# Editing a nanobody against a DUF4268 protein

Our target is the DUF4268 domain-containing protein from Thermococcus piezophilus.

Target sequence: MKTLSINNVFSREEEFSDWLVENIEVLGEKIGIELEDIKREYQIGNYFVDILARDTNSGARVIIENQFGKTNHDHLGKILTYASGANAKIMVWIAEKFSDEHKQALNWLNENTRQDIGFFGLEVKAVRIGSSPYAMDFDVVVMPNQWQKN

Starting nanobody, numbered sequentially along its chain: QVQLVESGGGSVQAGGSLRLSCAASGSVDDILHYGWFRQAPGKEREGVAALNVVVGSTYYADSVKGRFTVSLDNAKNTVYLQMNSLKPEDTALYYCAATDERVDSYLDPNDYKYWGQGTQVTVSA

Structure prediction before any mutation:
Amino acid sequence: MKTLSINNVFSREEEFSDWLVENIEVLGEKIGIELEDIKREYQIGNYFVDILARDTNSGARVIIENQFGKTNHDHLGKILTYASGANAKIMVWIAEKFSDEHKQALNWLNENTRQDIGFFGLEVKAVRIGSSPYAMDFDVVVMPNQWQKN
Amino acid sequence: QVQLVESGGGSVQAGGSLRLSCAASGSVDDILHYGWFRQAPGKEREGVAALNVVVGSTYYADSVKGRFTVSLDNAKNTVYLQMNSLKPEDTALYYCAATDERVDSYLDPNDYKYWGQGTQVTVSA
């Protein structure tokens, strides 16, 4: 199995965000949520959320923040700020690699917030097996306690 | 390690259509991007259309948007350029290109590593 980081697939983070919106079903299947009403660059005050969506089952708002590279404090801060601004219940953080500290932070948030609040952490890469074409692959590395890994 | 062979060029009247093909061989499993480029006499080579192999995204020069479509047949390792509503300004030598490396600009010829010999397209008024 060969892997390729997504910053080698896309020249810009916006291209990845655009691809994700067009292929949101792939993300939805991985986290067990049917997503609808997708909006790019949704304005909240002076900030713009990469992707805003809605869980069809609960009607809850979902924010999706993605990045190239390894997780950092700035993105964690963005996720919390945008969640409160959008009154979101589900937060999805997508990165190429999660630090152990950021996995622990999301796990702590899942344990210490209300039952209707959920944080997902996903690692993304392109994957090839043998001579197959590369395909996008998501790995759930953090999920709320009530969700099942698929 | 990658060889690219274009075909499908020819002469057509304005408003007509042509379909270019580019057969790729060699280390094709490693290709990340295909591109179509063109060069008219006395002009610099310019990007026309490109395709990201991993995710299937396509990119077009403003001058061809809505008229040209790039596609890939993975089973045949063949890239196509469907050219509709052709104009005399589209007259050029058309090149297929590929790379196994990251690109900064999908339509910049300097980002592409492998090149075909070109196929001539001539559009008469």

All the structures and outcomes here are computed predictions, and none has been tested by experiment.

## CDR2, CDR3 and the target's N7 to E15 stretch

We begin with N52M+R102N. The binder's N52, in CDR2, hydrogen bonds to the backbone of target V9. Its R102, in CDR3, bonds to the backbone of target N7 and S11 and rests against N8. This candidate is likely a far poorer binder than the starting design, which remains our template, the best design so far. No reliable pose emerges, and we cannot divide the blame between the edits.

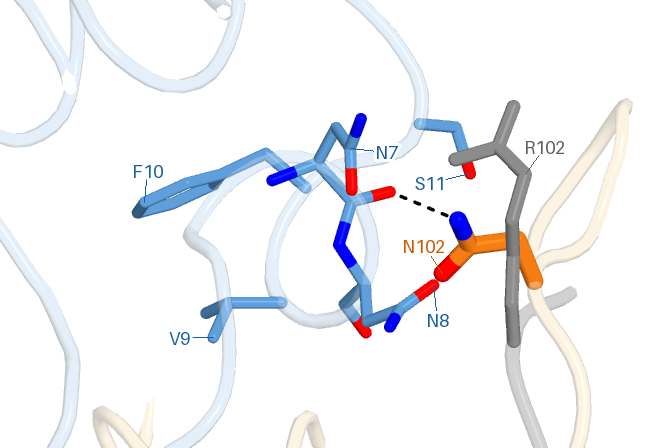
R102N beside target N7 to S11, with the old side chain gray, the new one orange and target residues blue. These views use one predicted model apiece and draw its polar contacts as dashes; some don't hold up in repeat predictions, and the text doesn't count them.

Next, R102T changes only that arginine, with its reach to target N7, N8 and S11. Predicted binding comes out far weaker than for the template, with no convincing placement. Threonine is probably too short to offer hydrogen bonds along this stretch of backbone.

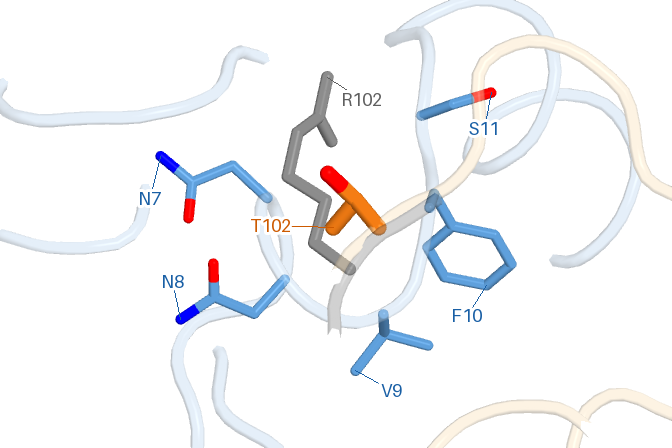
R102T beside target N7, N8, V9, F10 and S11.

Further along CDR3, Y106F edits a tyrosine that lies against target E15 and hydrogen bonds to it. The binder bearing Y106F is predicted to stick less well than the template. Its pose is uncertain, but phenylalanine lacks only the hydroxyl, which suggests that E15 wants a polar partner.

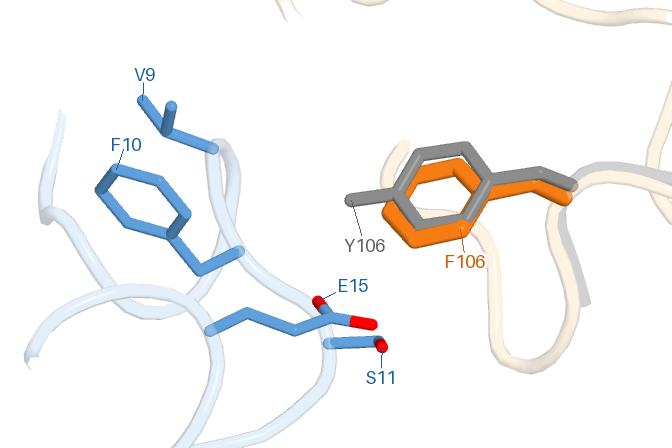
Y106F with target V9, F10, S11 and E15.

Back in CDR2, N52D replaces the amide that bonds to the backbone of target V9. Once it is introduced, the nanobody becomes a much weaker binder in the prediction, without a dependable pose. Aspartate is similar in size, but it cannot donate that hydrogen bond, and its charge may be costly to bury.

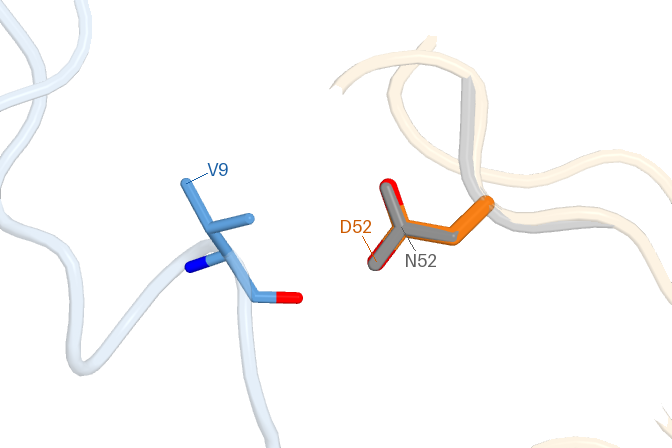
N52D near target V9, laid onto the template's pose.

## Around the target's L4, F10 and Y134

In CDR1, L32F edits a leucine that nestles against target L4 and Y134. With this edit, we expect the binder to hold the target far less strongly. It cannot be placed with confidence. Both side chains are hydrophobic, so the ring's bulk or shape is the likely trouble.

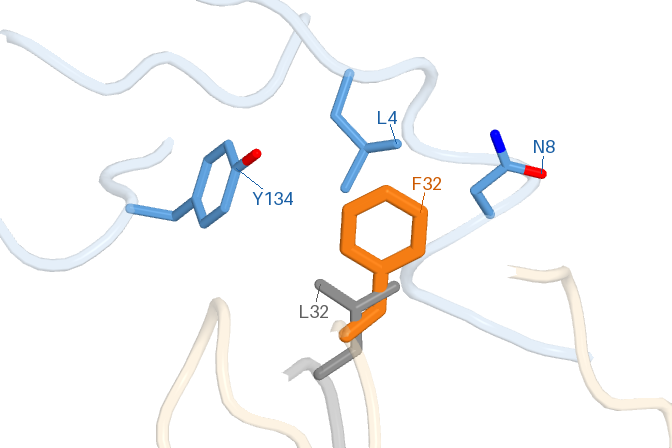
L32F among target L4, N8 and Y134.

Now take N52L, again at the asparagine bonded to the backbone of target V9. The predicted verdict is a gain, and this becomes our template. L52 gives up the hydrogen bond and settles against target F10. Elsewhere, binder V55 picks up target V9, binder R102 leans on target N7, and the backbone of binder V103 bonds to target S11. Nonpolar packing seems to be worth more here than the original bond.

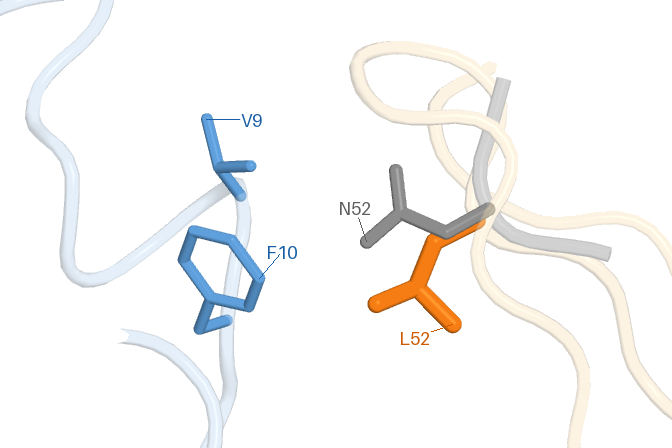
N52L beside target V9 and F10.

## CDR1 and its neighboring loops

Consider D30N+R102F. Binder D30 forms a salt bridge with target R128, while binder R102 runs along target N7, N8 and S11. The pair likely makes a far poorer binder than the template, and gives no trustworthy pose. Asparagine lacks the charge for the bridge, and a phenyl ring cannot replace arginine's hydrogen bonds, so either could hurt.

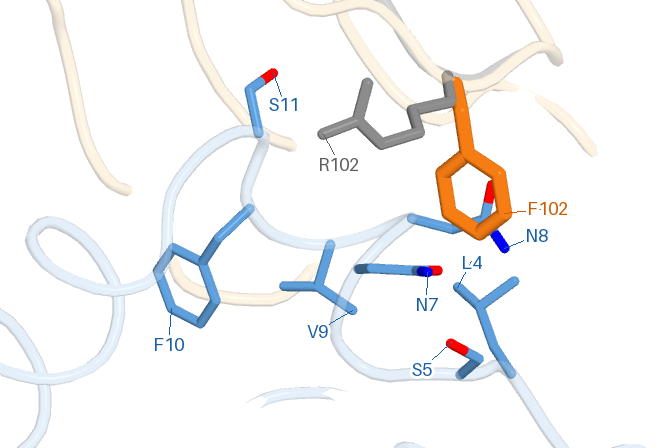
R102F laid onto the template's pose, with target L4, S5 and N7 to S11.

D29L changes a CDR1 residue that touches target S131 and bonds through its own backbone to target R128. Computed binding comes out stronger than for the template, so we carry L29 forward. The same contacts persist, and binder R102 stops packing against target N7. These contacts do not explain the gain, though shedding a charge at the interface may help.

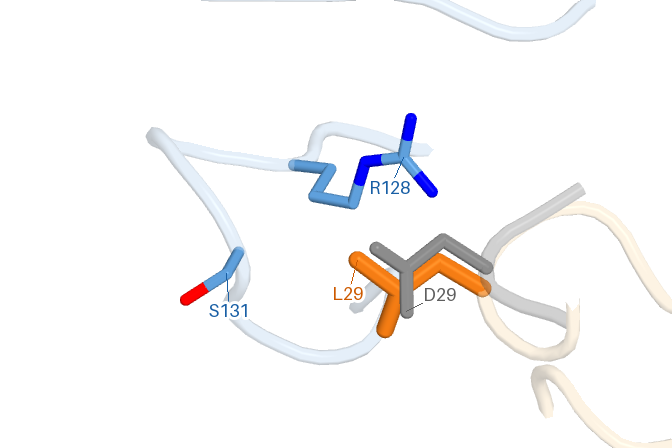
D29L beside target R128 and S131.

L32Y+S57G edits residues that now make only light contact: binder L32 grazes target L4 and N8, and binder S57, in CDR2, grazes target F10 and W19. This candidate is predicted to stick far worse than the template, and its placement is unresolved. Tyrosine may repeat phenylalanine's problem at 32, although glycine could also loosen CDR2.

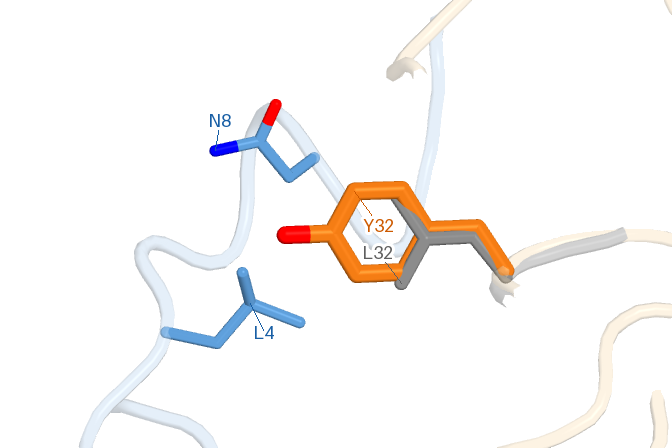
L32Y near target L4 and N8, laid onto the template's pose.

## Around the target's S11, E15 and W19

Now we try V55W+Y106S. Binder V55 sits in a hydrophobic patch of target V9, F10, W19 and M136, and binder Y106 hydrogen bonds to target E15 and the S11 backbone. With these edits in, the nanobody becomes a far weaker predicted binder, lacking a reliable pose. Tryptophan may overfill the patch and serine may fall short of E15, but we cannot separate the effects.

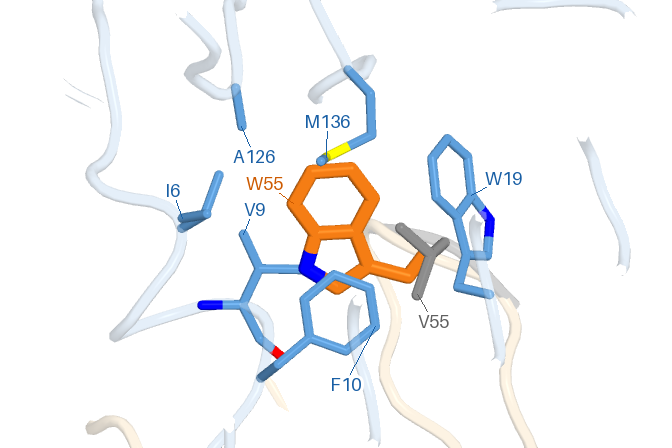
V55W laid onto the template's pose, among target I6, V9, F10, W19, A126 and M136.

V103I+D104Y+Y106R rewrites part of CDR3. Binder V103 bonds through its backbone to target S11, D104 brushes that same serine, and Y106 engages both it and target E15. Edited this way, the binder is expected to bind more strongly, and all three edits enter the template.

I103 now rests on target S11, which Y104 only skims. R106 makes a salt bridge with target E15, plausibly outweighing the like charge of nearby target R12. Binder R102 lets go of S11, but in CDR1, L32 regains its packing with target L4 and Y134, and H33 bonds to the backbone of target N8. This candidate alone cannot tell us which edit matters most.

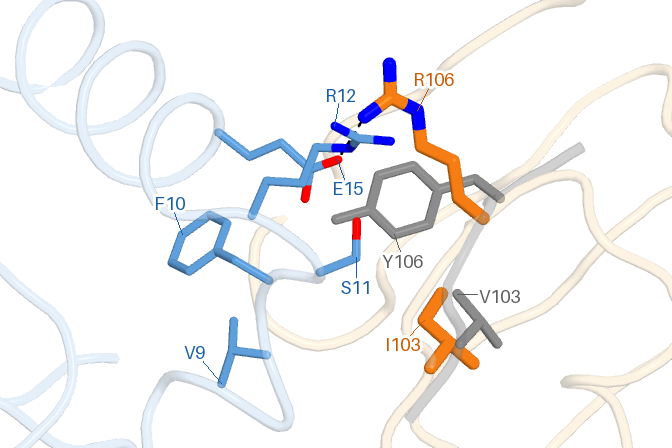
Y106R and V103I with target V9, F10, S11, R12 and E15.

## From the target's R128 across to N8 and E15

L29I moves the branch in a side chain that touches target S131, at a position whose backbone bonds to target R128. The result is likely on par with the template, so we keep L29. The contacts are unchanged, suggesting that either shape fits.

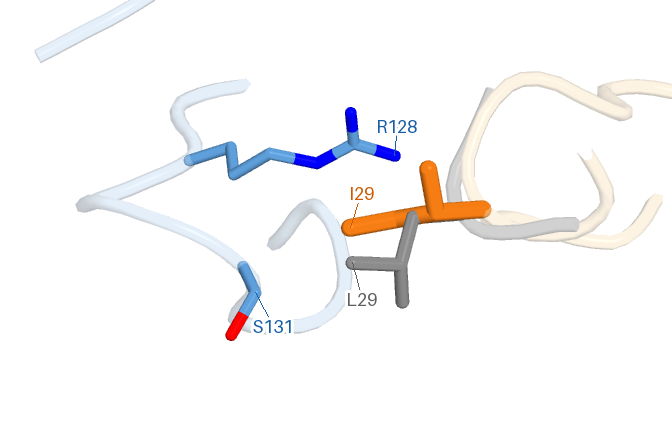
L29I beside target R128 and S131.

L29P+H33R+L52E edits that same contact with target R128 and S131, along with binder H33, which holds the target's N8 backbone and touches V9, and binder L52, which lies on target F10. Modelled binding comes out far weaker than for the template, with no credible pose. Each edit is suspect: proline constrains the backbone and removes its NH, arginine may be too long, and glutamate brings charge to a nonpolar contact.

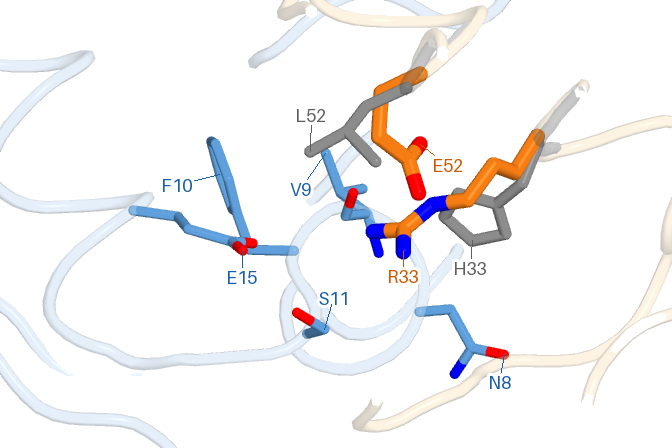
L52E and H33R laid onto the template's pose, with target N8 to S11 and E15.

H33V changes only the histidine that meets target N8 and V9. The binder bearing it is predicted to stick far worse than the template. V33 finds no lasting contact, and binder L32 slips off target Y134. Histidine's reach and hydrogen bond probably help seat this part of CDR1.

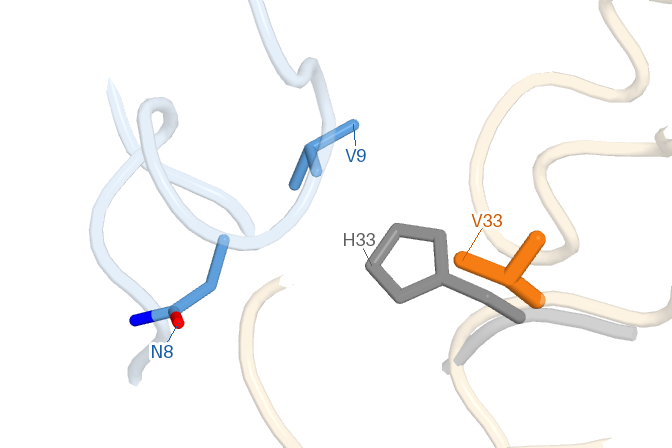
H33V beside target N8 and V9.

R106Y restores tyrosine in place of the arginine that pairs with target E15 and sits near target R12. Once it is introduced, we have a weaker predicted binder than the template. Tyrosine hydrogen bonds to target S11 and E15, but binder H33 loses its packing with target V9, as does binder I103 with target S11. Arginine is thus favored in this background, probably for its salt bridge.

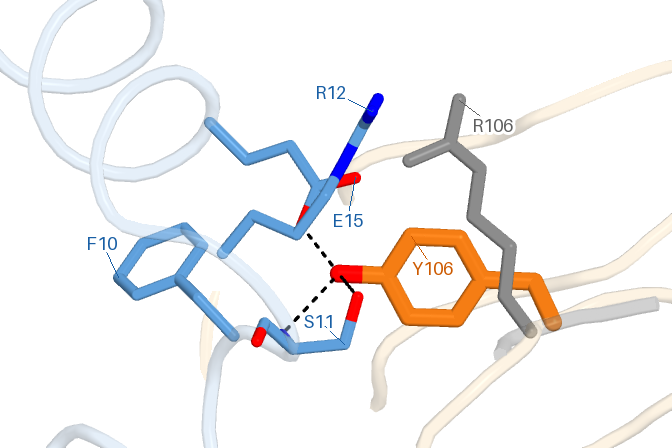
R106Y with target F10, S11, R12 and E15.

D30E+H33Q alters the binder's salt bridge to target R128 and its histidine at target N8 and V9. If we make these edits, binding is expected to be far weaker. E30 keeps the bridge and also pairs with target K2, yet Q33 makes no consistent contact and binder L32 leaves target Y134. The resemblance to H33V points toward the missing histidine, though it does not clear E30.

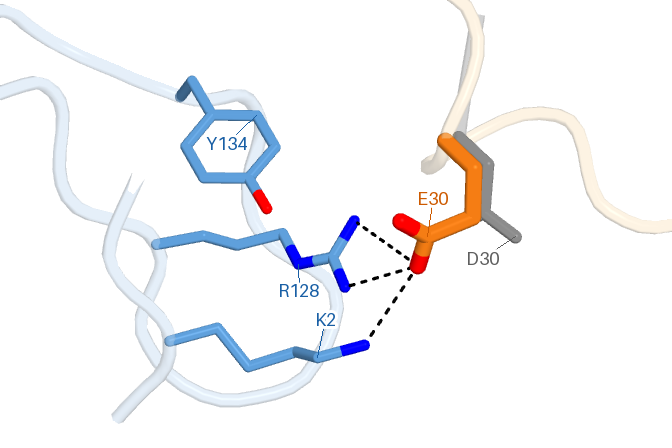
D30E among target K2, R128 and Y134.

## The target's S131 and S11 loops

L29I+S105D combines the swap beside target R128 and S131 with an edit to a CDR3 serine that has no regular target partner. The predicted verdict is a gain, and both edits join the template. I29 keeps leucine's contacts, and D105 just grazes target S11. Binder Y59 gains a hydrogen bond to target D18, while binder L32 and H33 lose their packing with target Y134 and V9, respectively. Since L29I alone is neutral, S105D probably makes the difference, perhaps indirectly by shaping CDR3.

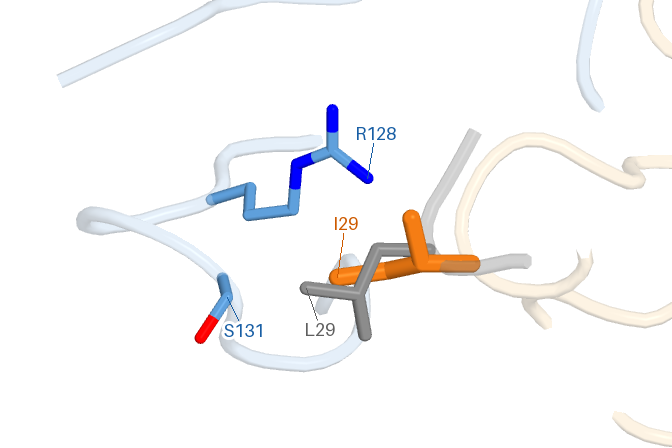
L29I with target R128 and S131.

I29G+L32H+D105Q changes the isoleucine at target R128 and S131, the leucine skimming target L4 and N8, and the aspartate near target S11. This is likely a far poorer binder than the template, and its pose is unreliable. Glycine may loosen CDR1, histidine may fit badly at 32, or glutamine may undo the aspartate's benefit.

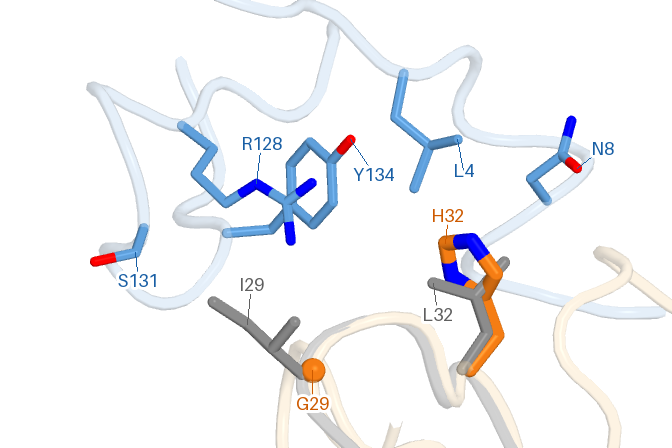
I29G and L32H laid onto the template's pose, with target L4, N8, R128, S131 and Y134.

## The interface as a whole

Our best design carries D29I+N52L+V103I+D104Y+S105D+Y106R. It is predicted to bind far better than the start, with a confidently modelled interface.

Its sequence: QVQLVESGGGSVQAGGSLRLSCAASGSVIDILHYGWFRQAPGKEREGVAALLVVVGSTYYADSVKGRFTVSLDNAKNTVYLQMNSLKPEDTALYYCAATDERIYDRLDPNDYKYWGQGTQVTVSA

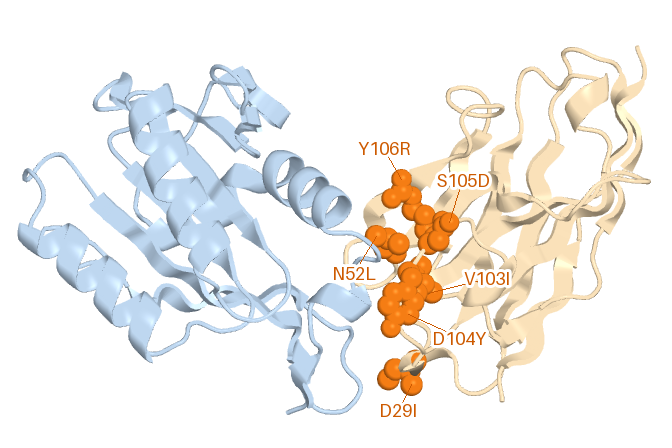
The final complex, with the target pale blue, the binder pale orange and side chains that differ from the start as orange spheres.

So what does this target want? The predictions favor modest aliphatic side chains at binder positions 52, 54 and 55, covering target V9, F10, W19, Y134 and M136. Beside them, they favor H33 and R102 for hydrogen bonds to the target's N8 and N7 backbone. Complementary charges flank this region, with binder D30 meeting target R128 and binder R106 meeting target E15. Binder Y59 and I103 add contacts with target D18 and S11. Leucine or isoleucine at 29 and aspartate at 105 are also favored, for less obvious reasons.

The predictions argue against an acid at binder position 52, a ring at 32, a purely nonpolar ring at 106, and the replacements tried for H33 and R102. A bulky residue at 55 and glycine or proline at 29 also look risky, though we see those only alongside other edits.